# Designing a nanobody against YrrM

A phenylalanine sits on a helix of the target, its aromatic ring flanked by leucines and acidic side chains. That target is YrrM, a putative O-methyltransferase from Bacteroidota, and the binder is a nanobody. All structures and binding effects here are predicted by computer, and none has been measured in a laboratory.

Target sequence: MPRLLKAVQLETLKRGFTMPSDLQVGSLLRTLVASRPGGRFLELGTGLGLSLSWITEGMDPAASVISIENEQDYASFATELFADNEGVTILYTDGGRWLEQYTGPPFDLIFADTWPGKYNHLNEALALVKPGGFYVIDDMLPQPNWPEGHAERAKNLLHTLTSHDQFYVTNLAWSTGVVIAVKQSTAGFKSPWSSSGRDETE

Starting nanobody: EVQLQESGGGLVQAGGSLRLSCAASGSISSTDVMGWYRQAPGKQREVVAVITYRGSPLYVDSVKGRFTISRDNAKNTVYLQMNSLKPEDTAVYYCNVFNLRTLEIEEWGKGTLVTVSS

This is the structural model for those sequences.
Amino acid sequence: MPRLLKAVQLETLKRGFTMPSDLQVGSLLRTLVASRPGGRFLELGTGLGLSLSWITEGMDPAASVISIENEQDYASFATELFADNEGVTILYTDGGRWLEQYTGPPFDLIFADTWPGKYNHLNEALALVKPGGFYVIDDMLPQPNWPEGHAERAKNLLHTLTSHDQFYVTNLAWSTGVVIAVKQSTAGFKSPWSSSGRDETE
Amino acid sequence: EVQLQESGGGLVQAGGSLRLSCAASGSISSTDVMGWYRQAPGKQREVVAVITYRGSPLYVDSVKGRFTISRDNAKNTVYLQMNSLKPEDTAVYYCNVFNLRTLEIEEWGKGTLVTVSS
């Protein structure tokens, strides 16, 4: 994630707090997290912990979240802020490398707020979603501060997601542009209604 | 409910140092973040540094390595040590309190003027 994007998050703090879009995405994340009792959650890009605070509000005591941050000062800040929440693990590491090396259980929801798991390592992130679980991204509608070429990257990501044969994908023209993808709970299972000779496998 | 009072501003030559203080009255939650902001003439107010209750700081790039934020929870006071001051650091400096979870608690001090002469 560019450092300029993190500076914009601090600028939000300057304005006496509440970007309506930040509340909208946060409220959505809390809602989806609450639908997964005892769930395992992944956040790619901790930042100031704004989204993480909404995620933790939706969690029950049996639930857990791993949040990945590659900037040491942001990781230290968030670790201090969530120190009393045993369900929260913040890891100072590279998101792409973490995705490559992770061999643990899959997640009920993955929120990708950085380039790893979104614009690179997408397949690794999608593979870690449980059947029936969520993959959520935001910032998919044009923003004034987008770098050159970013609109094409966002368009290509949406195309990749909507053409993925294991996910049901909804693109919301809401907030900063939100995509919700759900991994098919019958991924790899051929539907009985496919008796017309169509051979579909994962 | 929280009142904030800044002090320690003044006139200083480039390369000099100042220490700002912000004393808070009232209750400060362990989830409250305190910070320093500044507003230069003709510019929008911008964040300088923030610090958690337990003392974990964040700085904007333009002050990293020159400024140090700290807090004394027994005195409900946050400090900003400003070293290697530059003319572009000239601004009114404000302290602030907010709750990270709700993003809704905002208290501002009255500000203290820092002028850095070349």
């Amino acid at each position: 994630m560019p450092r300029l994007l993190k500076a914009v998050q601090l600028e939000t703090l300057k304005r006496g707090f509440t970007m309506p879009s930040d509340l909208q995405v946060g409220s959505l994340l809390r809602t989806l997290v609450a639908s997964r009792p005892g769930g395992r959650f992944l956040e790619l890009g901790t930042g100031l912990g704004l989204s993480l605070s909404w995620i933790t509000e939706g969690m029950d005591p049996a639930a857990s979240v791993i949040s990945i941050e590659n900037e040491q000062d942001y990781a230290s800040f968030a670790t201090e802020l969530f120190a009393d929440n045993e369900g929260v693990t913040i890891l100072y590491t590279d998101g792409g490398r973490w995705l490559e090396q992770y061999t643990g259980p899959p997640f009920d929801l993955i929120f990708a707020d950085t380039w790893p798991g979104k614009y690179n390592h997408l397949n690794e992130a999608l593979a870690l979603v449980k059947p029936g679980g969520f993959y959520v991204i935001d910032d998919m509608l044009p923003q004034p501060n987008w770098p050159e070429g970013h609109a094409e990257r966002a368009k290509n990501l949406l195309h990749t997601l909507t053409s993925h044969d294991q996910f049901y994908v909804t693109n919301l023209a809401w907030s900063t542009g939100v995509v919700i993808a759900v991994k098919q709970s019958t991924a790899g299972f051929k539907s009985p209604w496919s008796s017309s000779g169509r051979d579909e496998t994962e | 409910e929280v009142q904030l009072q800044e002090s320690g501003g003044g006139l200083v030559q480039a390369g000099g140092s100042l220490r700002l203080s912000c004393a808070a009255s009232g209750s400060i939650s362990s989830t409250d973040v305190m910070g320093w902001y500044r507003q230069a003439p003709g510019k929008q107010r911008e964040v300088v540094a923030v610090i958690t209750y337990r003392g974990s700081p964040l700085y904007v790039d333009s002050v990293k390595g020159r400024f140090t934020i700290s807090r004394d929870n027994a005195k409900n006071t946050v400090y900003l040590q400003m070293n290697s001051l530059k003319p572009e650091d000239t601004a009114v400096y404000y302290c602030n309190v907010f709750n990270l979870r709700t993003l809704e608690i905002e208290e501002w001090g009255k500000g203290t003027l820092v002028t850095v002469s070349s």

Numbering runs sequentially along each chain and follows no antibody scheme. Substitutions are always in the binder, and the residues it touches are the target's.

At the start, the binder's Val33 in CDR1 and Val50, Thr52 and Leu58 in CDR2 gather around that phenylalanine, the target's Phe77. Each trial is compared with the working design, the best one so far.

1. Thr52Phe + Leu103Phe adds an aromatic ring to both CDR2 and CDR3. Thr52 rests against the target's Phe77 and Glu80, while Leu103 grazes Leu50. Does the pair tend to improve or spoil binding? It is predicted to spoil it badly. The variant has no reliable placement on the target. Either ring may be too bulky, but their effects cannot be separated.

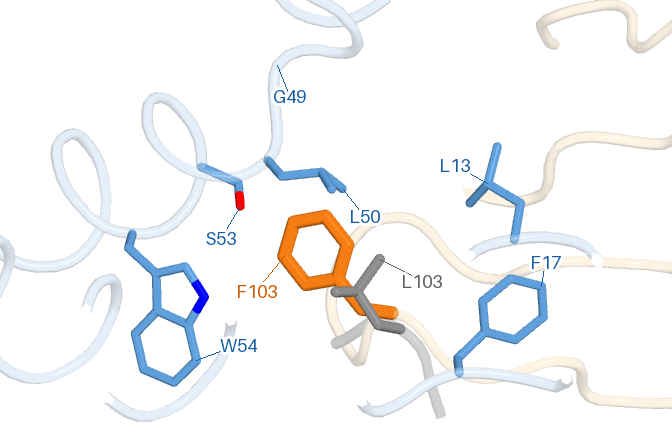
Leu103Phe laid onto the earlier pose, with the old side chain gray, the new one orange and target residues, including Leu50 and Trp54, blue. The close-ups each come from a single predicted structure, whose polar contacts are dashed; a bond that most other predictions lack is treated as absent in the text.

2. Val33Ala + Val50Ile shrinks one valine and enlarges another, both touching the target's Phe77. Should the pair go into affinity maturation? No; it seems to undermine predicted binding. No dependable pose emerges. Alanine may leave a gap beside the ring, or isoleucine may crowd it.

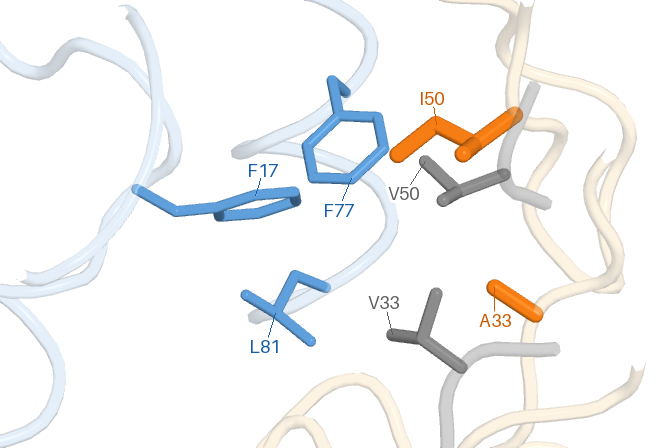
Val33Ala + Val50Ile with the target's Phe17, Phe77 and Leu81.

3. Leu58Gly + Leu103Phe removes the CDR2 side chain lying across the target's Asp73, Tyr74 and Phe77, and enlarges the one brushing Leu50. Does binding drop? Yes, the predicted drop is steep, and the pose becomes uncertain. Glycine would leave the aromatic pair uncovered, though Phe103 could also be responsible.

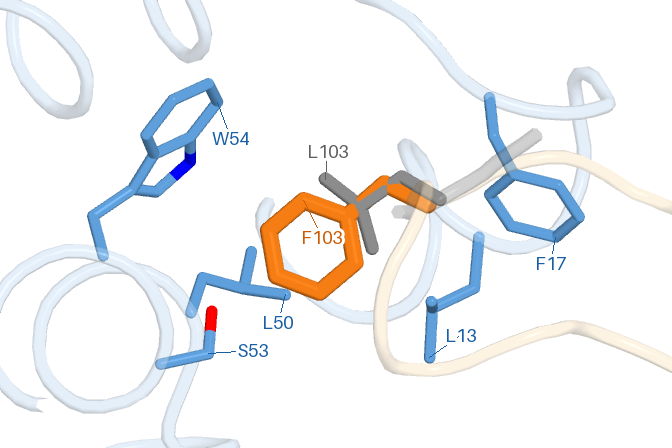
Leu103Phe on the earlier pose, near the target's Phe17, Leu50 and Trp54.

4. Ser56Leu + Glu106Arg replaces a CDR2 serine that touches and hydrogen-bonds to the target's Glu80, and reverses a CDR3 charge with no lasting contact. Is binding likely to improve or suffer? It is predicted to suffer greatly. With no trustworthy pose, crowding beside Glu80 is only a guess, and the charge reversal may matter too.

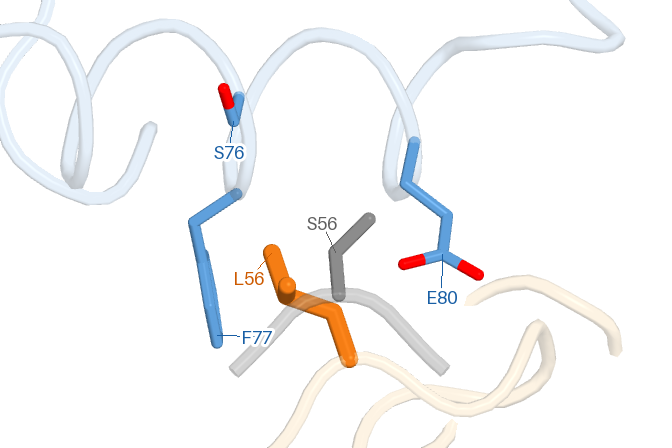
Ser56Leu beside the target's Ser76, Phe77 and Glu80.

5. Pro57Arg changes a CDR2 proline that only skims the target's Asp73. Is it worth carrying forward? No; modelled binding weakens, and the binder finds no convincing position. So faint a contact does not explain the loss. Proline restricts the backbone, and it may help hold its neighbours in place.

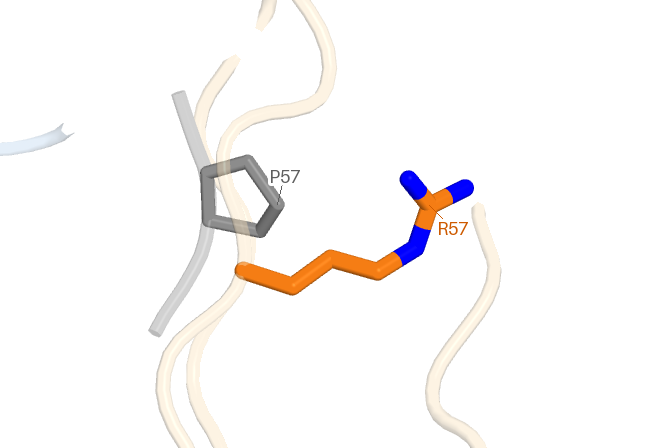
Pro57Arg, with no target residue close enough to be drawn.

6. Ser56Ala removes the hydroxyl that hydrogen-bonds to the target's Glu80. Does binding fall? No, it is predicted to climb, and this variant becomes the working design. The pose shifts, and Ala56 stays against Glu80 without the bond. A hydroxyl must shed water to bind, so this one may have gained little from its partner, while a methyl group still fits.

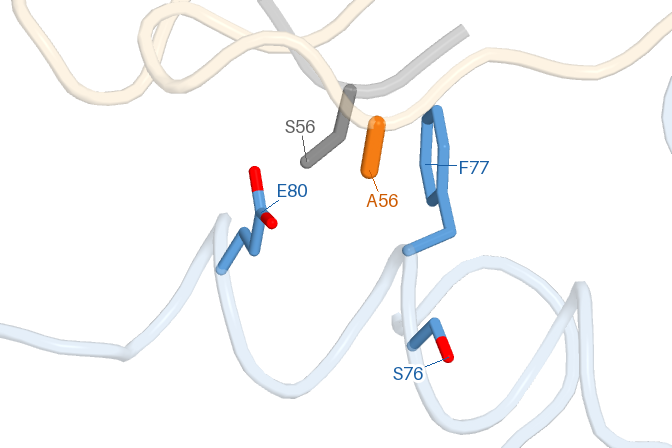
Ser56Ala next to the target's Ser76, Phe77 and Glu80.

7. Leu100Asp + Ile105Asn makes two CDR3 positions polar. Leu100 now lies against the target's Leu48 and Gly49, and Ile105 has no persistent contact. Does this help or harm binding? The prediction is that it harms it. The binder moves, bringing Asp100 against Leu81, while Asn105 remains free. Despite some new contacts, the binder's Arg54 and Arg101 lose their salt bridges to Asp84 and Glu57. A carboxylate against leucine is a plausible cost, though it is not tested alone.

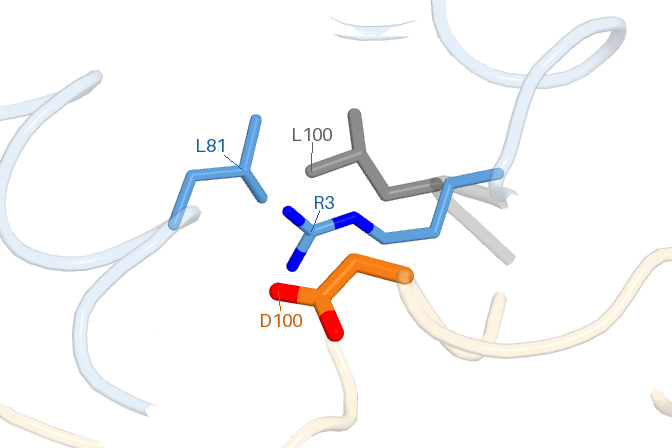
Leu100Asp with the target's Arg3 and Leu81, the old binder laid onto the new pose.

8. Leu58Asp + Arg101Gln alters the leucine covering the target's Asp73, Tyr74 and Phe77, along with a CDR3 arginine. Arg101 touches Ser53 and Trp54, hydrogen-bonds to the latter through backbone and pairs with Glu57, but sits near the like-charged Arg30. Should these substitutions advance? No; predicted binding is far weaker, and the pose is unresolved. Asp58 might repel Asp73, and glutamine cannot keep the salt bridge.

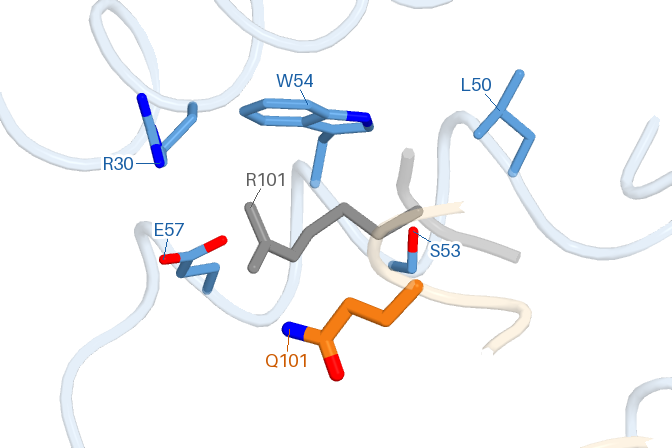
Arg101Gln on the earlier pose, among the target's Arg30, Ser53, Trp54 and Glu57.

9. Ala56Tyr + Tyr59Leu changes the alanine against the target's Glu80 and a CDR2 tyrosine with no regular partner. Does binding decline? Yes, it declines in the model. The pose shifts as Tyr56 spreads over Ser76, Phe77 and Glu80, Leu59 brushes Pro2 and Leu5, and the binder's Arg54 pairs with Glu80. However, the binder's Val50 leaves Phe77, Leu58 leaves Tyr74 and Arg101 comes off Trp54. The larger ring may gain its contacts at its neighbours' expense.

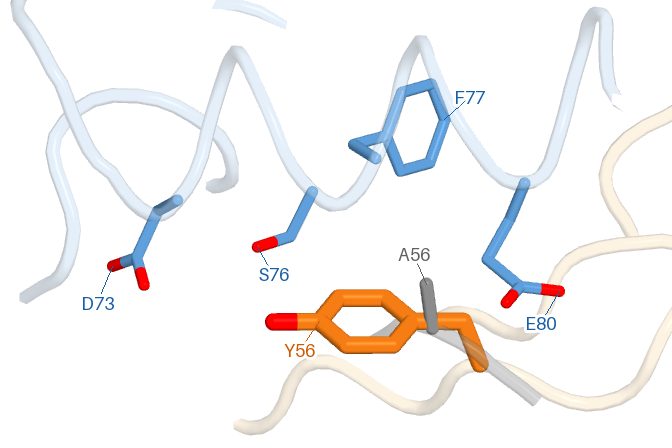
Ala56Tyr with the target's Asp73, Ser76, Phe77 and Glu80.

10. Leu58Trp puts the largest side chain where leucine meets the target's Asp73, Tyr74 and Phe77. Does it tend to improve or spoil binding? It spoils predicted binding severely, leaving no credible pose. Here the position is tested alone. Tryptophan is hydrophobic too, so the spot probably needs the right shape as well as a nonpolar surface.

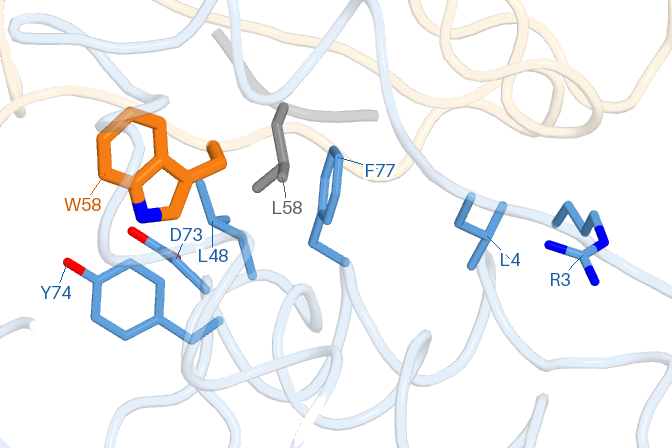
Leu58Trp near the target's Asp73, Tyr74 and Phe77.

11. Arg54Ala + Leu58Val shortens two CDR2 side chains. Arg54 lies along the target's Glu80 and Ala83 and forms a salt bridge with Asp84, while Leu58 covers Asp73, Tyr74 and Phe77. Does the pair belong in the next round? No; it is expected to undermine binding heavily. The placement is unreliable. Valine may be too short to reach the rings, although the arginine's removal clouds that reading.

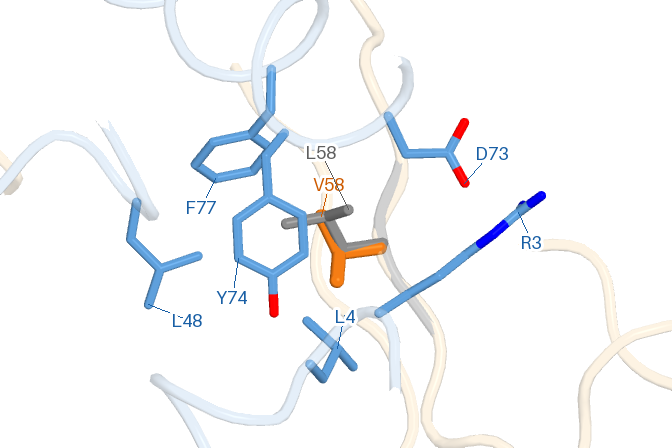
Leu58Val on the earlier pose, facing the target's Asp73, Tyr74 and Phe77.

12. Leu100Arg brings a positive charge to the position touching the target's Leu48 and Gly49. Does binding drop? No, it is predicted to hold about steady, and the working design keeps its leucine. In a shifted pose, Arg100 just reaches Leu81. The binder's Tyr37, Leu103 and Glu104 pick up Leu13, Leu48 and Phe17 respectively, which may offset what is lost.

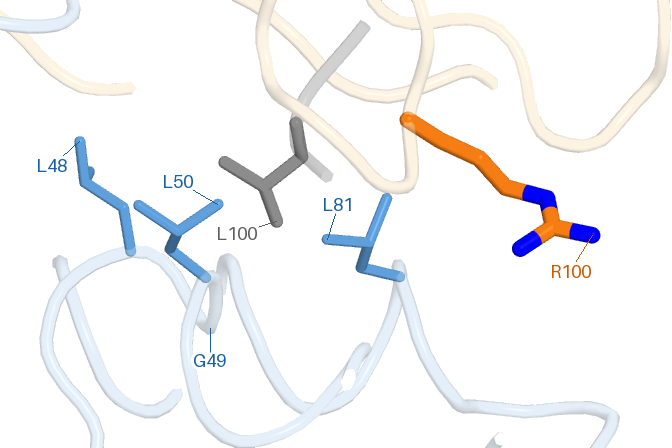
Leu100Arg with the target's Leu48, Gly49, Leu50 and Leu81.

13. Arg54Gly + Leu103Gln removes the arginine that touches the target's Glu80 and Ala83 and pairs with Asp84, and replaces a leucine now against Leu10. Is binding better or worse for it? It is predicted to be far better, and both substitutions join the working design. The binder resettles, with Gly54 making a backbone hydrogen bond to Glu80. Gln103 nestles against Thr18, Leu23 and Leu50, making a backbone hydrogen bond with Thr18 and bonding to Leu50's main chain. The binder's Thr52 gains Leu81, while Leu100 leaves Leu48 and Arg101 comes off Trp54. Glycine may allow a closer approach, and glutamine's amide can satisfy backbone groups as leucine cannot, but neither earns the credit alone.

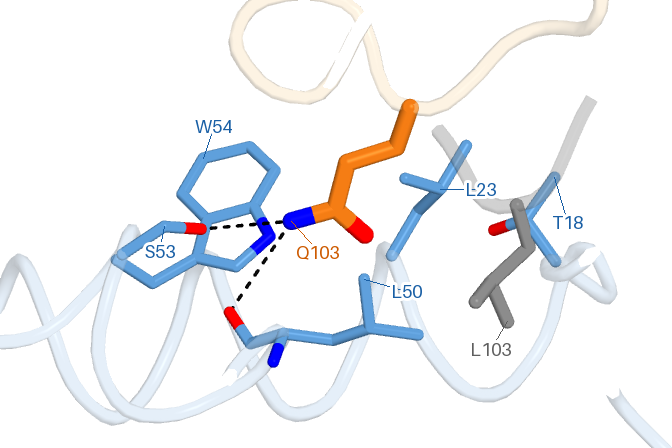
Leu103Gln with the target's Thr18, Leu23 and Leu50, the old binder laid onto the new pose.

14. Ala56Leu + Gln103Leu enlarges the residue against the target's Glu80 and removes the glutamine lodged by Thr18, Leu23 and Leu50. Should it go into affinity maturation? No; computed binding falls sharply, with no settled pose. Losing the amide may hurt, but so may the bulk at 56, where every larger replacement has been part of a weaker prediction.

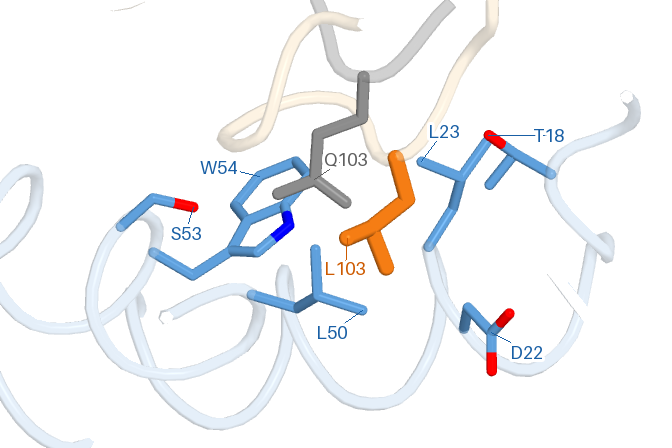
Gln103Leu among the target's Thr18, Leu23 and Leu50.

15. Thr52Lys + Leu100Trp enlarges two interface residues. Thr52 touches the target's Phe77 and Leu81 and hydrogen-bonds to Glu80, while Leu100 now meets Leu50, Ser53 and Leu81. Does binding fall? Yes, by a wide predicted margin, and the pose is doubtful. Lysine could in principle pair with Glu80, but it or the tryptophan may simply not fit.

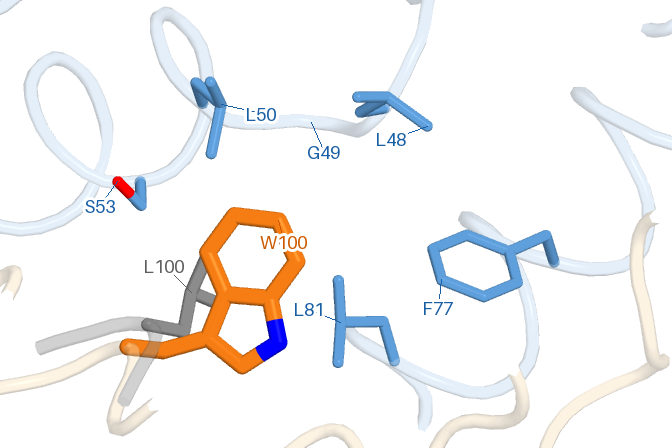
Leu100Trp on the earlier pose, near the target's Leu50, Ser53 and Leu81.

16. Gly54Gln + Thr102Gly changes the glycine with a backbone hydrogen bond to the target's Glu80 and a CDR3 threonine that grazes Leu23. Does this strengthen or weaken binding? It weakens it greatly in the model, which gives no firm placement. A side chain at 54 might obstruct the backbone's approach, or glycine at 102 might loosen CDR3.

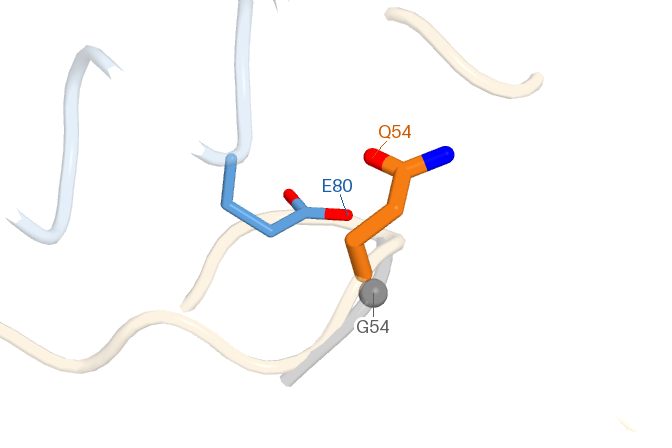
Gly54Gln on the earlier pose, beside the target's Glu80.

17. Leu58Asp + Phe98Leu changes the leucine over the target's Asp73, Tyr74 and Phe77, and a CDR3 ring against Thr18. Should the pair be kept? No; expected binding is much poorer, and no clear pose is found. Phe98Leu may contribute, but the result matches every other variant that gives up Leu58.

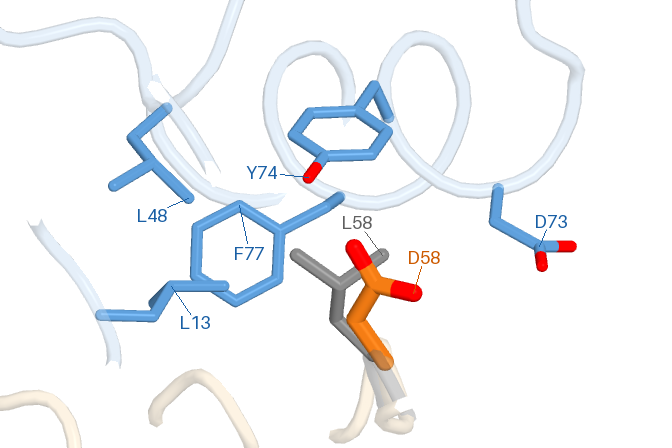
Leu58Asp on the earlier pose, with the target's Asp73, Tyr74 and Phe77.

18. Val33Ile + Val50Pro revisits the valines touching the target's Phe77. Does binding drop? No, it is predicted to rise, and the pair enters the working design. Both keep Phe77, with Ile33 adding Leu13 and Leu81, and Pro50 adding Leu10 and Leu13. The binder's Arg45 and Asn96 gain hydrogen bonds involving backbone, to Lys14 and Leu13 respectively, and Glu104 meets Phe17. Its Val47 leaves Lys14, and Gln103 loses the bond to Thr18. Together the new side chains seem to fill the hydrophobic patch more fully.

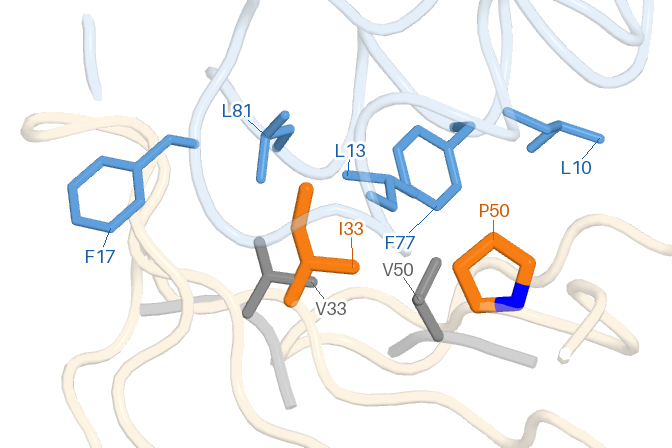
Val33Ile + Val50Pro among the target's Leu10, Leu13, Phe77 and Leu81.

The best design overall carries Val33Ile + Val50Pro + Arg54Gly + Ser56Ala + Leu103Gln. It is predicted to bind far better than the starting nanobody, with a confidently modelled interface.

Final nanobody: EVQLQESGGGLVQAGGSLRLSCAASGSISSTDIMGWYRQAPGKQREVVAPITYGGAPLYVDSVKGRFTISRDNAKNTVYLQMNSLKPEDTAVYYCNVFNLRTQEIEEWGKGTLVTVSS

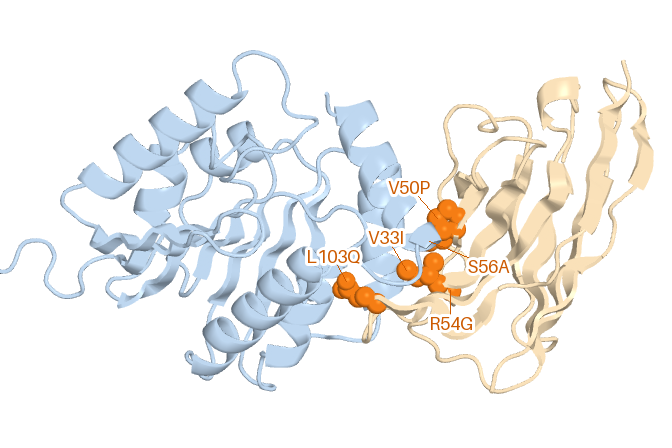
The final complex, with the target pale blue, the binder pale orange and side chains that differ from the start as orange spheres.

So what does YrrM want? The predictions favor moderately sized nonpolar side chains over its Phe77 and the nearby Leu10, Leu13, Tyr74 and Leu81, supplied by the binder's Ile33, Pro50 and Leu58. Around the target's Glu80 they favor small residues: threonine at 52, glycine at 54 and alanine at 56. The starting salt bridge to Asp84 appears dispensable.

In CDR3, the favored design has Gln103 bonding to the backbone of the target's Leu50, with Phe98 and Leu100 providing nonpolar contact, although position 100 tolerates arginine in an earlier pose. The binder's framework completes the interface, with Tyr37, Arg45 and Trp108 along the target's Leu13 and Lys14, and Lys64 paired with Asp73.

The clearest predicted things to avoid are tryptophan at 58 and arginine in place of Pro57, each tested alone. Paired substitutions also argue, less directly, against other replacements for Leu58, bulk at 52 or 56, phenylalanine at 103 and aspartate at 100.